# Contacts at the Interface Between a 65-Residue Minibinder and a Bacterial Glycine Cleavage System H Protein

## The starting design and how it sits

The target is the bacterial glycine cleavage system H protein, which carries a lipoyl group between the enzymes of glycine breakdown. Structures and outcomes alike are computed here, likely but not verified by any measurement.

Target sequence: MTTKFTPDHEYIRVEGATGIVGITQFAQEALGDIVFVELPSVGKVFKKGDEAAVVESVKAASEIYAPVSGTVTEVNDTLTGEPGLVNQDPAAAGWMFKIAIADASELDGLLDDAGYAELTK

Starting binder: LVRTKRQAIRASFEILEERFGPVDIKAVIVEKDGERIEVWIRARDGVLYEFTFERGRFVEVRVYQ

The binder lays helix 1 and strand 1 against the target. On the helix, Lys5 forms a salt bridge with target Glu38, and Arg6 forms one with target Glu63. Ile9 rests on target Phe36 and Glu56. Arg10 pairs with target Glu56, and its side chain hydrogen-bonds to the backbone of target Ser57, Val58 and Ala60. Phe13 covers target Val58.

Ile25, in the loop before the strand, meets target Val35. On the strand, Ala27 sits against target Pro83, Ile29 against Thr80 and Val30 against Phe36. Val28 touches target Val35 and Phe36, and its backbone hydrogen-bonds with that of Val35.

Each step below applies two mutations to the current lead, the best design so far.

## Around Phe36, Pro83 and Val35

Step 1 combines Ile9→Ala on the helix with Ala27→Gly on the strand. This variant looks like a much worse binder than the current lead, by prediction, and is set aside. Ile9 had covered target Phe36 and Glu56, and Ala27 had touched target Pro83; the model finds no reliable placement for either replacement. Both mutations remove nonpolar surface, which may be the reason.

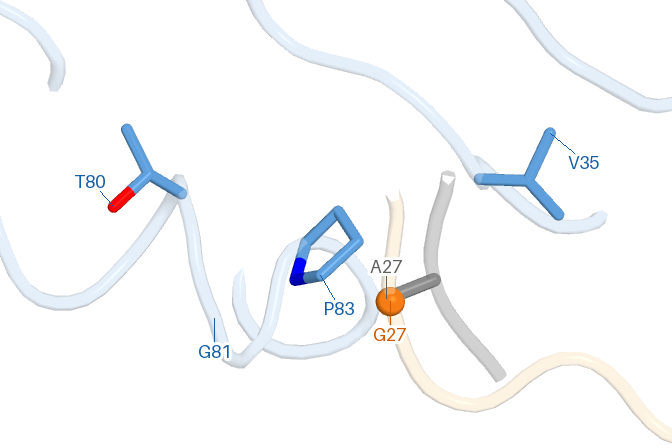
Ala27→Gly near target Val35, Thr80, Gly81 and Pro83, with the old side chain gray, the new one orange and the target's residues blue. Throughout, dashed lines are the polar contacts of just the one model drawn; the text goes by what most predictions agree on, which may be fewer bonds.

Step 2 pairs Arg6→Lys with Ala27→Gly. The variant should bind the target far less tightly than the current lead, according to the model, so the lead stands. Arg6 had a salt bridge with target Glu63, and Ala27 its contact with target Pro83. Neither new residue can be placed dependably. Lysine keeps the positive charge, so charge alone does not account for the loss.

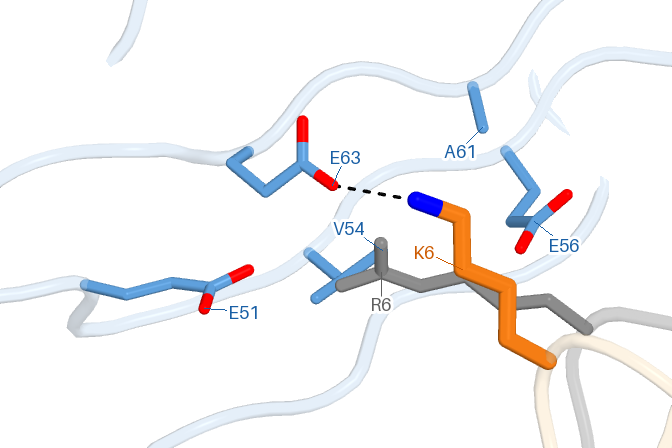
Arg6→Lys near target Glu51, Val54, Glu56, Ala61 and Glu63.

Step 3 brings Ile25→Asn in the loop and Lys26→Arg at the start of the strand. The binder bearing both is predicted to stick to the target much worse than the current lead, which is kept. Ile25 had rested on target Val35, while Lys26 only grazed target Ile34, Val35, Gly81 and Pro83. The binding arrangement becomes uncertain. A polar asparagine is probably a poor substitute for isoleucine beside a valine.

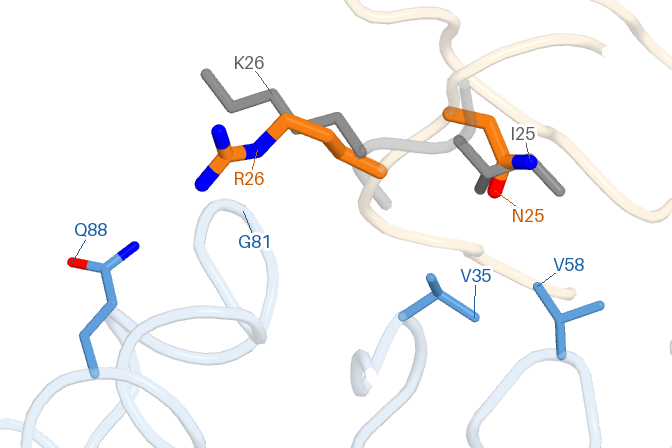
Lys26→Arg and Ile25→Asn near target Val35, Val58, Gly81 and Gln88, with the variant laid onto the earlier design's pose.

## Around Glu56 and Val35

Step 4 joins Arg6→His on the helix to Val28→Leu on the strand. The pair is classed as affinity-enhancing by the model, a plain gain, and becomes the current lead. His6 gives up the salt bridge with target Glu63 and hydrogen-bonds to target Glu56 instead. Leu28 keeps its backbone pairing with target Val35 and its contact with Phe36. The new polar contact with Glu56 may help, but the two mutations' shares cannot be separated.

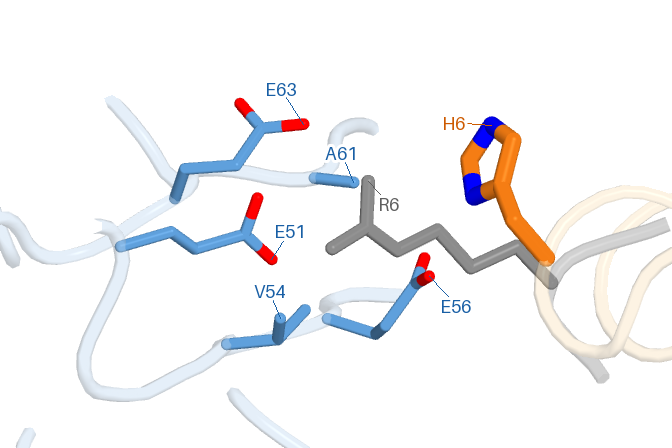
Arg6→His near target Glu51, Val54, Glu56, Ala61 and Glu63.

Step 5 tries Arg10→Trp with Leu28→Phe. Predicted affinity is badly compromised, and the lead carrying His6 and Leu28 remains. Arg10 had held target Glu56 through a salt bridge and the backbone of target Ser57 and Val58 through hydrogen bonds. Tryptophan has no positive charge to offer Glu56, a likely part of the problem. Neither aromatic residue settles into a trustworthy position.

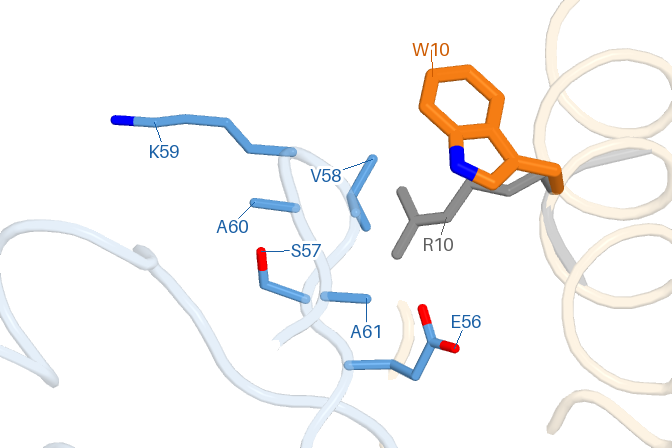
Arg10→Trp near target Glu56, Ser57, Val58, Lys59, Ala60 and Ala61, with the variant laid onto the earlier design's pose.

## Around Val58 and Phe36

Step 6 puts Phe13→Leu on the helix and Val30→Pro on the strand. With both in the binder, predicted affinity for the target rises plainly, and this version becomes the current lead. Leu13 still covers target Val58, and Pro30 still rests on target Phe36. Elsewhere, Lys5 loses its salt bridge with target Glu38. The listed contacts therefore do not explain the gain, nor show which mutation matters more.

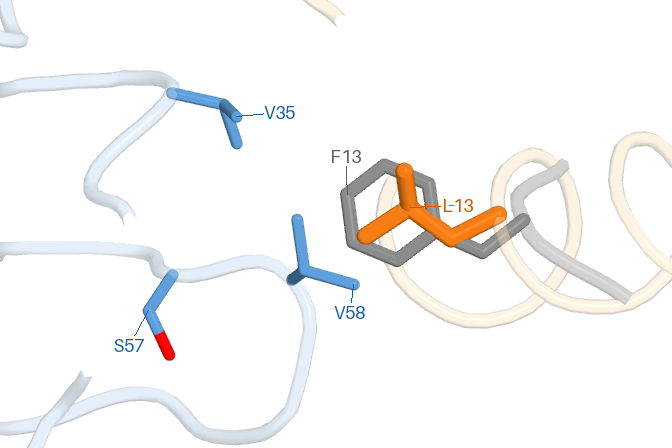
Phe13→Leu near target Val35, Ser57 and Val58.

## Arg10, Ala27 and Leu28

Step 7 makes Arg10→Lys and Leu28→Met together. The variant looks like a far worse binder than the current lead in the model, and is not carried forward. Arg10 had its salt bridge, its hydrogen bonds to the backbone of target Ser57 and Val58, and contact with target Ala60; Lys10 merely brushes Glu56. Met28 keeps the backbone pairing with target Val35 but loses Phe36. Lysine's smaller polar group probably cannot replace all that arginine does.

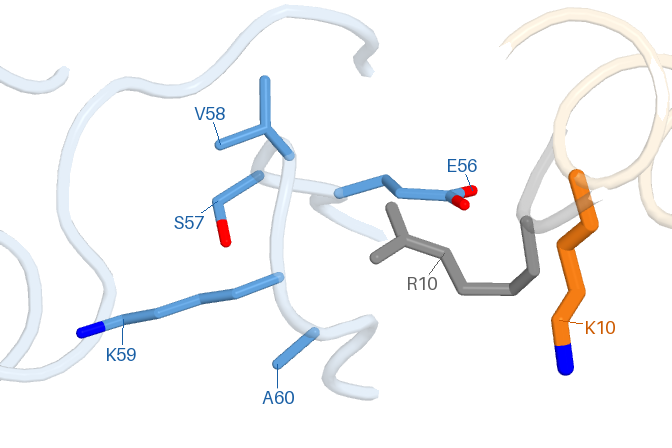
Arg10→Lys near target Glu56, Ser57, Val58, Lys59 and Ala60.

Step 8 introduces Ala27→Asn and Leu28→Trp side by side on the strand. The variant should bind the target much less tightly than the current lead, the model suggests, and the lead is retained. Ala27 had touched target Pro83, and Leu28 had covered target Val35 and Phe36 while pairing with Val35's backbone. No clear position emerges for either new residue. Both are larger, and asparagine is also polar, so a poor fit is plausible.

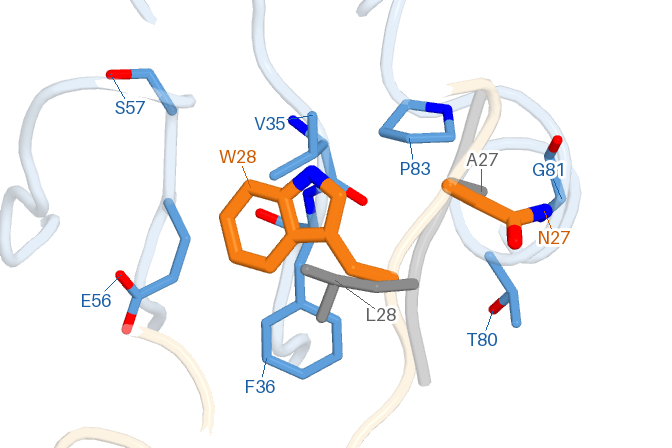
Leu28→Trp and Ala27→Asn near target Val35, Phe36, Glu56, Ser57, Thr80, Gly81 and Pro83, with the variant laid onto the earlier design's pose.

Step 9 couples Ala27→Arg with Arg57→Val on strand 4. The binder bearing them is expected to stick to the target far worse than the current lead, which does not change. Yet Arg27 still touches target Pro83 and adds Gly81, and residue 57 has no steady target contact before or after. The contacts leave this loss unexplained.

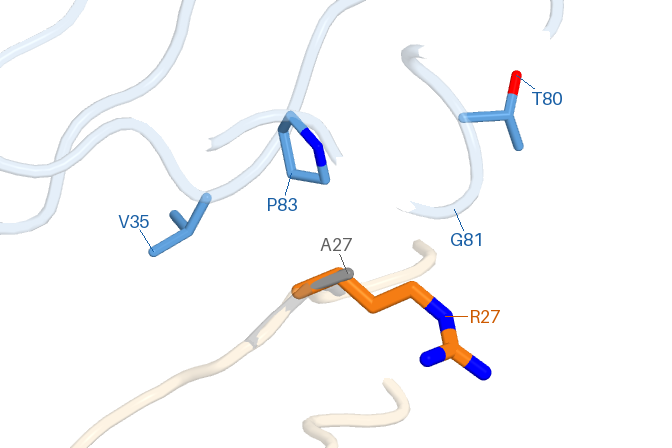
Ala27→Arg near target Val35, Thr80, Gly81 and Pro83.

Step 10 sets Arg10→Ile beside Ala27→Asn. The model classes the pair as strongly affinity-reducing, and it is dropped. Arg10's charged and hydrogen-bonding contacts with target Glu56, Ser57 and Val58 go, as does Ala27's contact with target Pro83, with no dependable replacements. Isoleucine can neither pair with a negative charge nor hydrogen-bond through its side chain, which likely contributes.

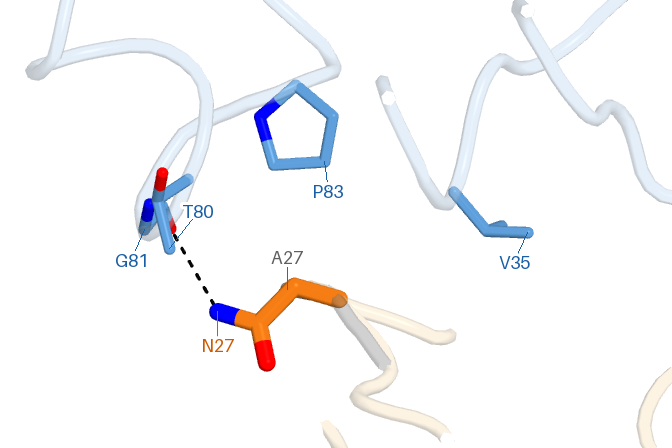
Ala27→Asn near target Val35, Thr80, Gly81 and Pro83.

## The first turns of helix 1

Step 11 holds His6→Ala and Ile9→Thr. Predicted affinity is severely compromised, leaving the lead in place. His6 had hydrogen-bonded to target Glu56, and Ile9 had covered target Phe36 and Glu56. Alanine's side chain cannot form that hydrogen bond, and threonine is smaller and more polar than isoleucine; either change could hurt. The model no longer gives these residues a firm location.

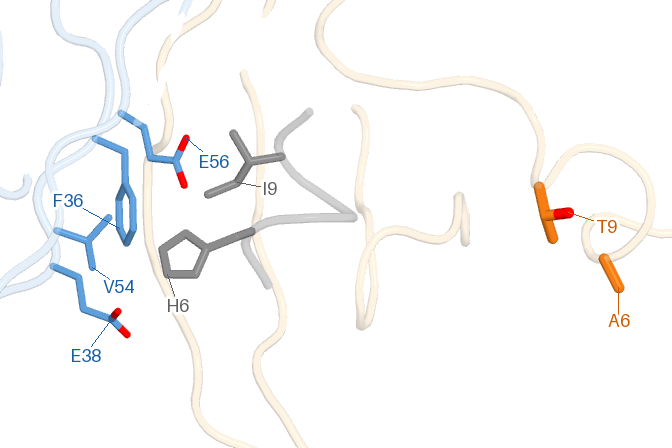
Ile9→Thr and His6→Ala near target Phe36, Glu38, Val54 and Glu56, with the variant laid onto the earlier design's pose.

Step 12 changes both neighbors at the start of the helix, Lys5→Arg and His6→Leu. With these in the binder, predicted affinity for the target falls sharply, and the lead is unaltered. Lys5 had only skimmed target Glu38, whereas His6 had its hydrogen bond to target Glu56. Leucine's side chain cannot make that bond, a probable factor. Where the new residues would sit is unclear.

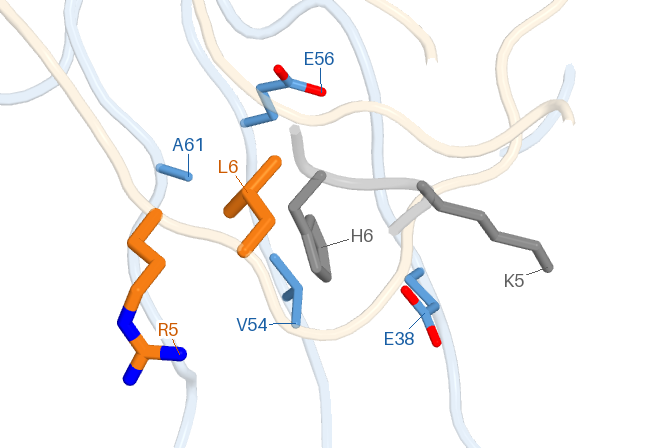
His6→Leu and Lys5→Arg near target Glu38, Val54, Glu56 and Ala61.

## Arg10 with its helix and strand neighbors

Step 13 places Arg10→Leu on the helix and Leu28→Met on the strand. The variant looks like a much worse binder than the current lead, again by prediction, and goes no further. The whole binder shifts: Leu10 barely meets target Val45 and Thr71, while Met28 moves to target Val42 and Thr73, pairing with Thr73 through its backbone. Losing arginine's charge opposite Glu56 may loosen the original arrangement.

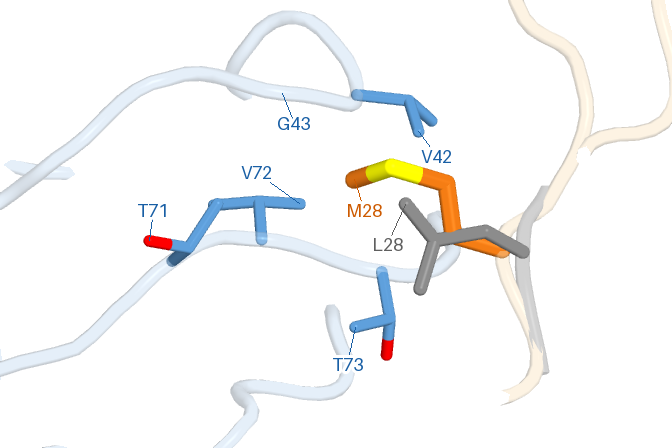
Leu28→Met near target Val42, Gly43, Thr71, Val72 and Thr73, with the old binder laid onto the new pose.

Step 14 carries two helix mutations, Arg10→Glu and Leu13→Asn. The variant should bind the target far less tightly than the current lead, on the model's estimate, and the lead is kept. Arg10 had paired with target Glu56, and Leu13 had covered target Val58. Glutamate places negative charge near negative charge, a likely source of repulsion. Neither substitute has a well-defined place.

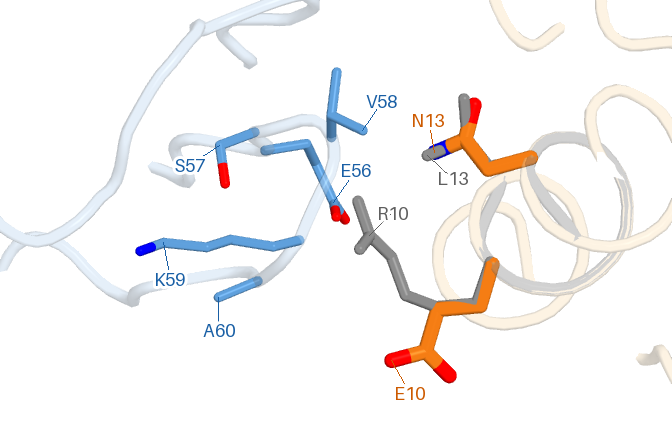
Arg10→Glu and Leu13→Asn near target Glu56, Ser57, Val58, Lys59 and Ala60, with the variant laid onto the earlier design's pose.

Step 15 alters the helix at Ile9→Val and Leu13→Lys. The binder bearing this pair is predicted to stick to the target much worse than the current lead, so nothing is carried over. Ile9's contacts with target Phe36 and Glu56 and Leu13's contact with target Val58 are no longer reliably modelled. Valine is only slightly smaller than isoleucine; charged lysine against Val58 seems the harsher change, though the pair does not prove it.

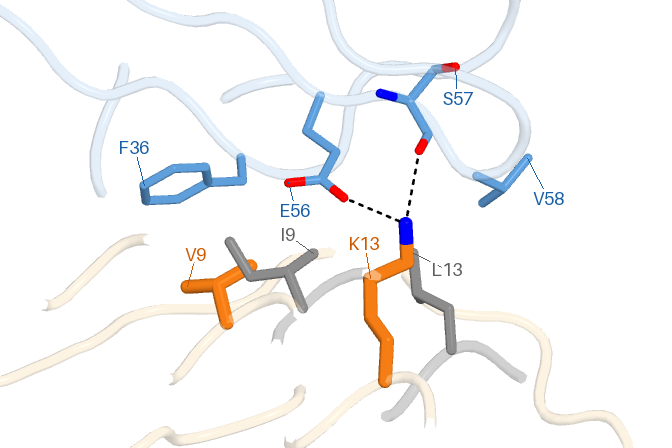
Leu13→Lys and Ile9→Val near target Phe36, Glu56, Ser57 and Val58.

Step 16 unites Arg10→His with Ala27→Ile. The pair is classed as strongly affinity-reducing in the model, and the lead holds. Arg10's contacts around target Glu56 and Ala27's contact with target Pro83 both lose definition. Histidine is shorter than arginine and often uncharged, so it probably cannot cover the same set of partners.

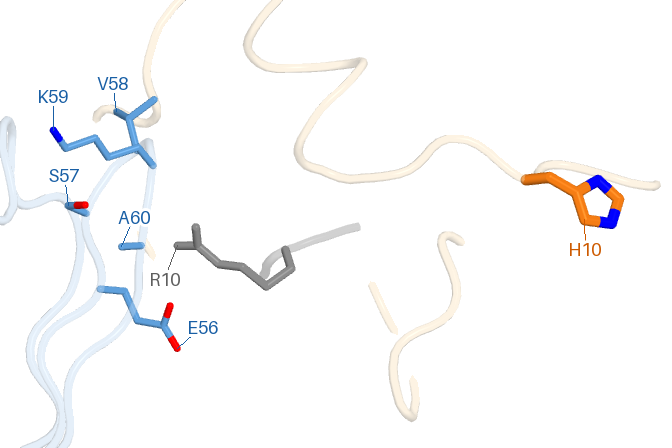
Arg10→His near target Glu56, Ser57, Val58, Lys59 and Ala60, with the variant laid onto the earlier design's pose.

Step 17 pairs Leu13→Lys with Ala27→Arg. Predicted affinity is heavily compromised, and the lead is again unchanged. Leu13 had covered target Val58, and Ala27 had touched target Pro83; neither new side chain finds a convincing position. Placing charged groups against these nonpolar residues is a plausible cause.

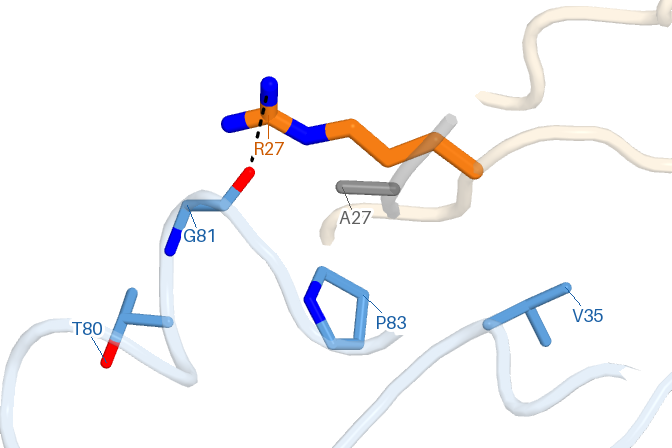
Ala27→Arg near target Val35, Thr80, Gly81 and Pro83.

## The resulting design

The best design overall is the one reached at step 6, carrying Arg6→His, Phe13→Leu, Val28→Leu and Val30→Pro. It is predicted to bind far better than the starting design.

Best binder: LVRTKHQAIRASLEILEERFGPVDIKALIPEKDGERIEVWIRARDGVLYEFTFERGRFVEVRVYQ

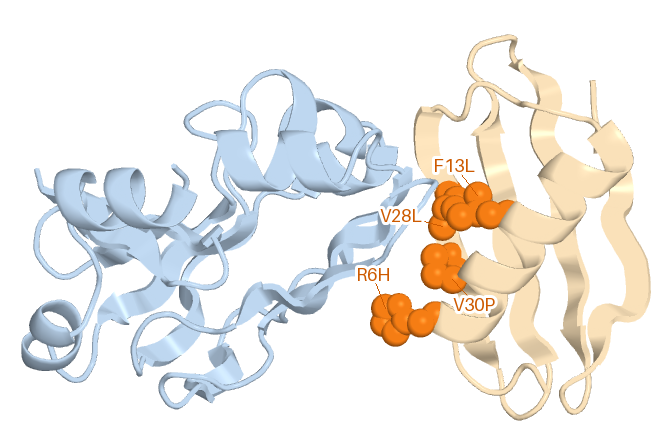
The whole final complex, with the target pale blue, the binder pale orange and the side chains that differ from the start shown as orange spheres.

## What this target wants from a binder

The predictions favor arginine at binder position 10, where it reaches target Glu56 and the backbone of Ser57 and Val58. Tryptophan, lysine, isoleucine, leucine, glutamate and histidine all appear there in much weaker variants, though always with a second mutation.

Around it, the predictions favor nonpolar side chains: isoleucine at position 9 for target Phe36 and Glu56, leucine at 13 for Val58, and isoleucine at 25 for Val35. Smaller or more polar replacements here occur only in losing pairs. Histidine at position 6, hydrogen-bonded to Glu56, belongs to the best design; lysine, alanine and leucine there do not fare well in their pairs.

On the strand, small alanine at position 27 suits target Pro83 better, it seems, than glycine, asparagine, arginine or isoleucine. Leucine at 28 covers Val35 and Phe36, while phenylalanine, tryptophan and methionine appear only in losing pairs. Proline at 30 keeps contact with Phe36.

The predictions advise against giving up the positive charge facing Glu56, or setting polar or charged groups against Val58. Because every step changes two residues, the share owed to any single mutation remains uncertain.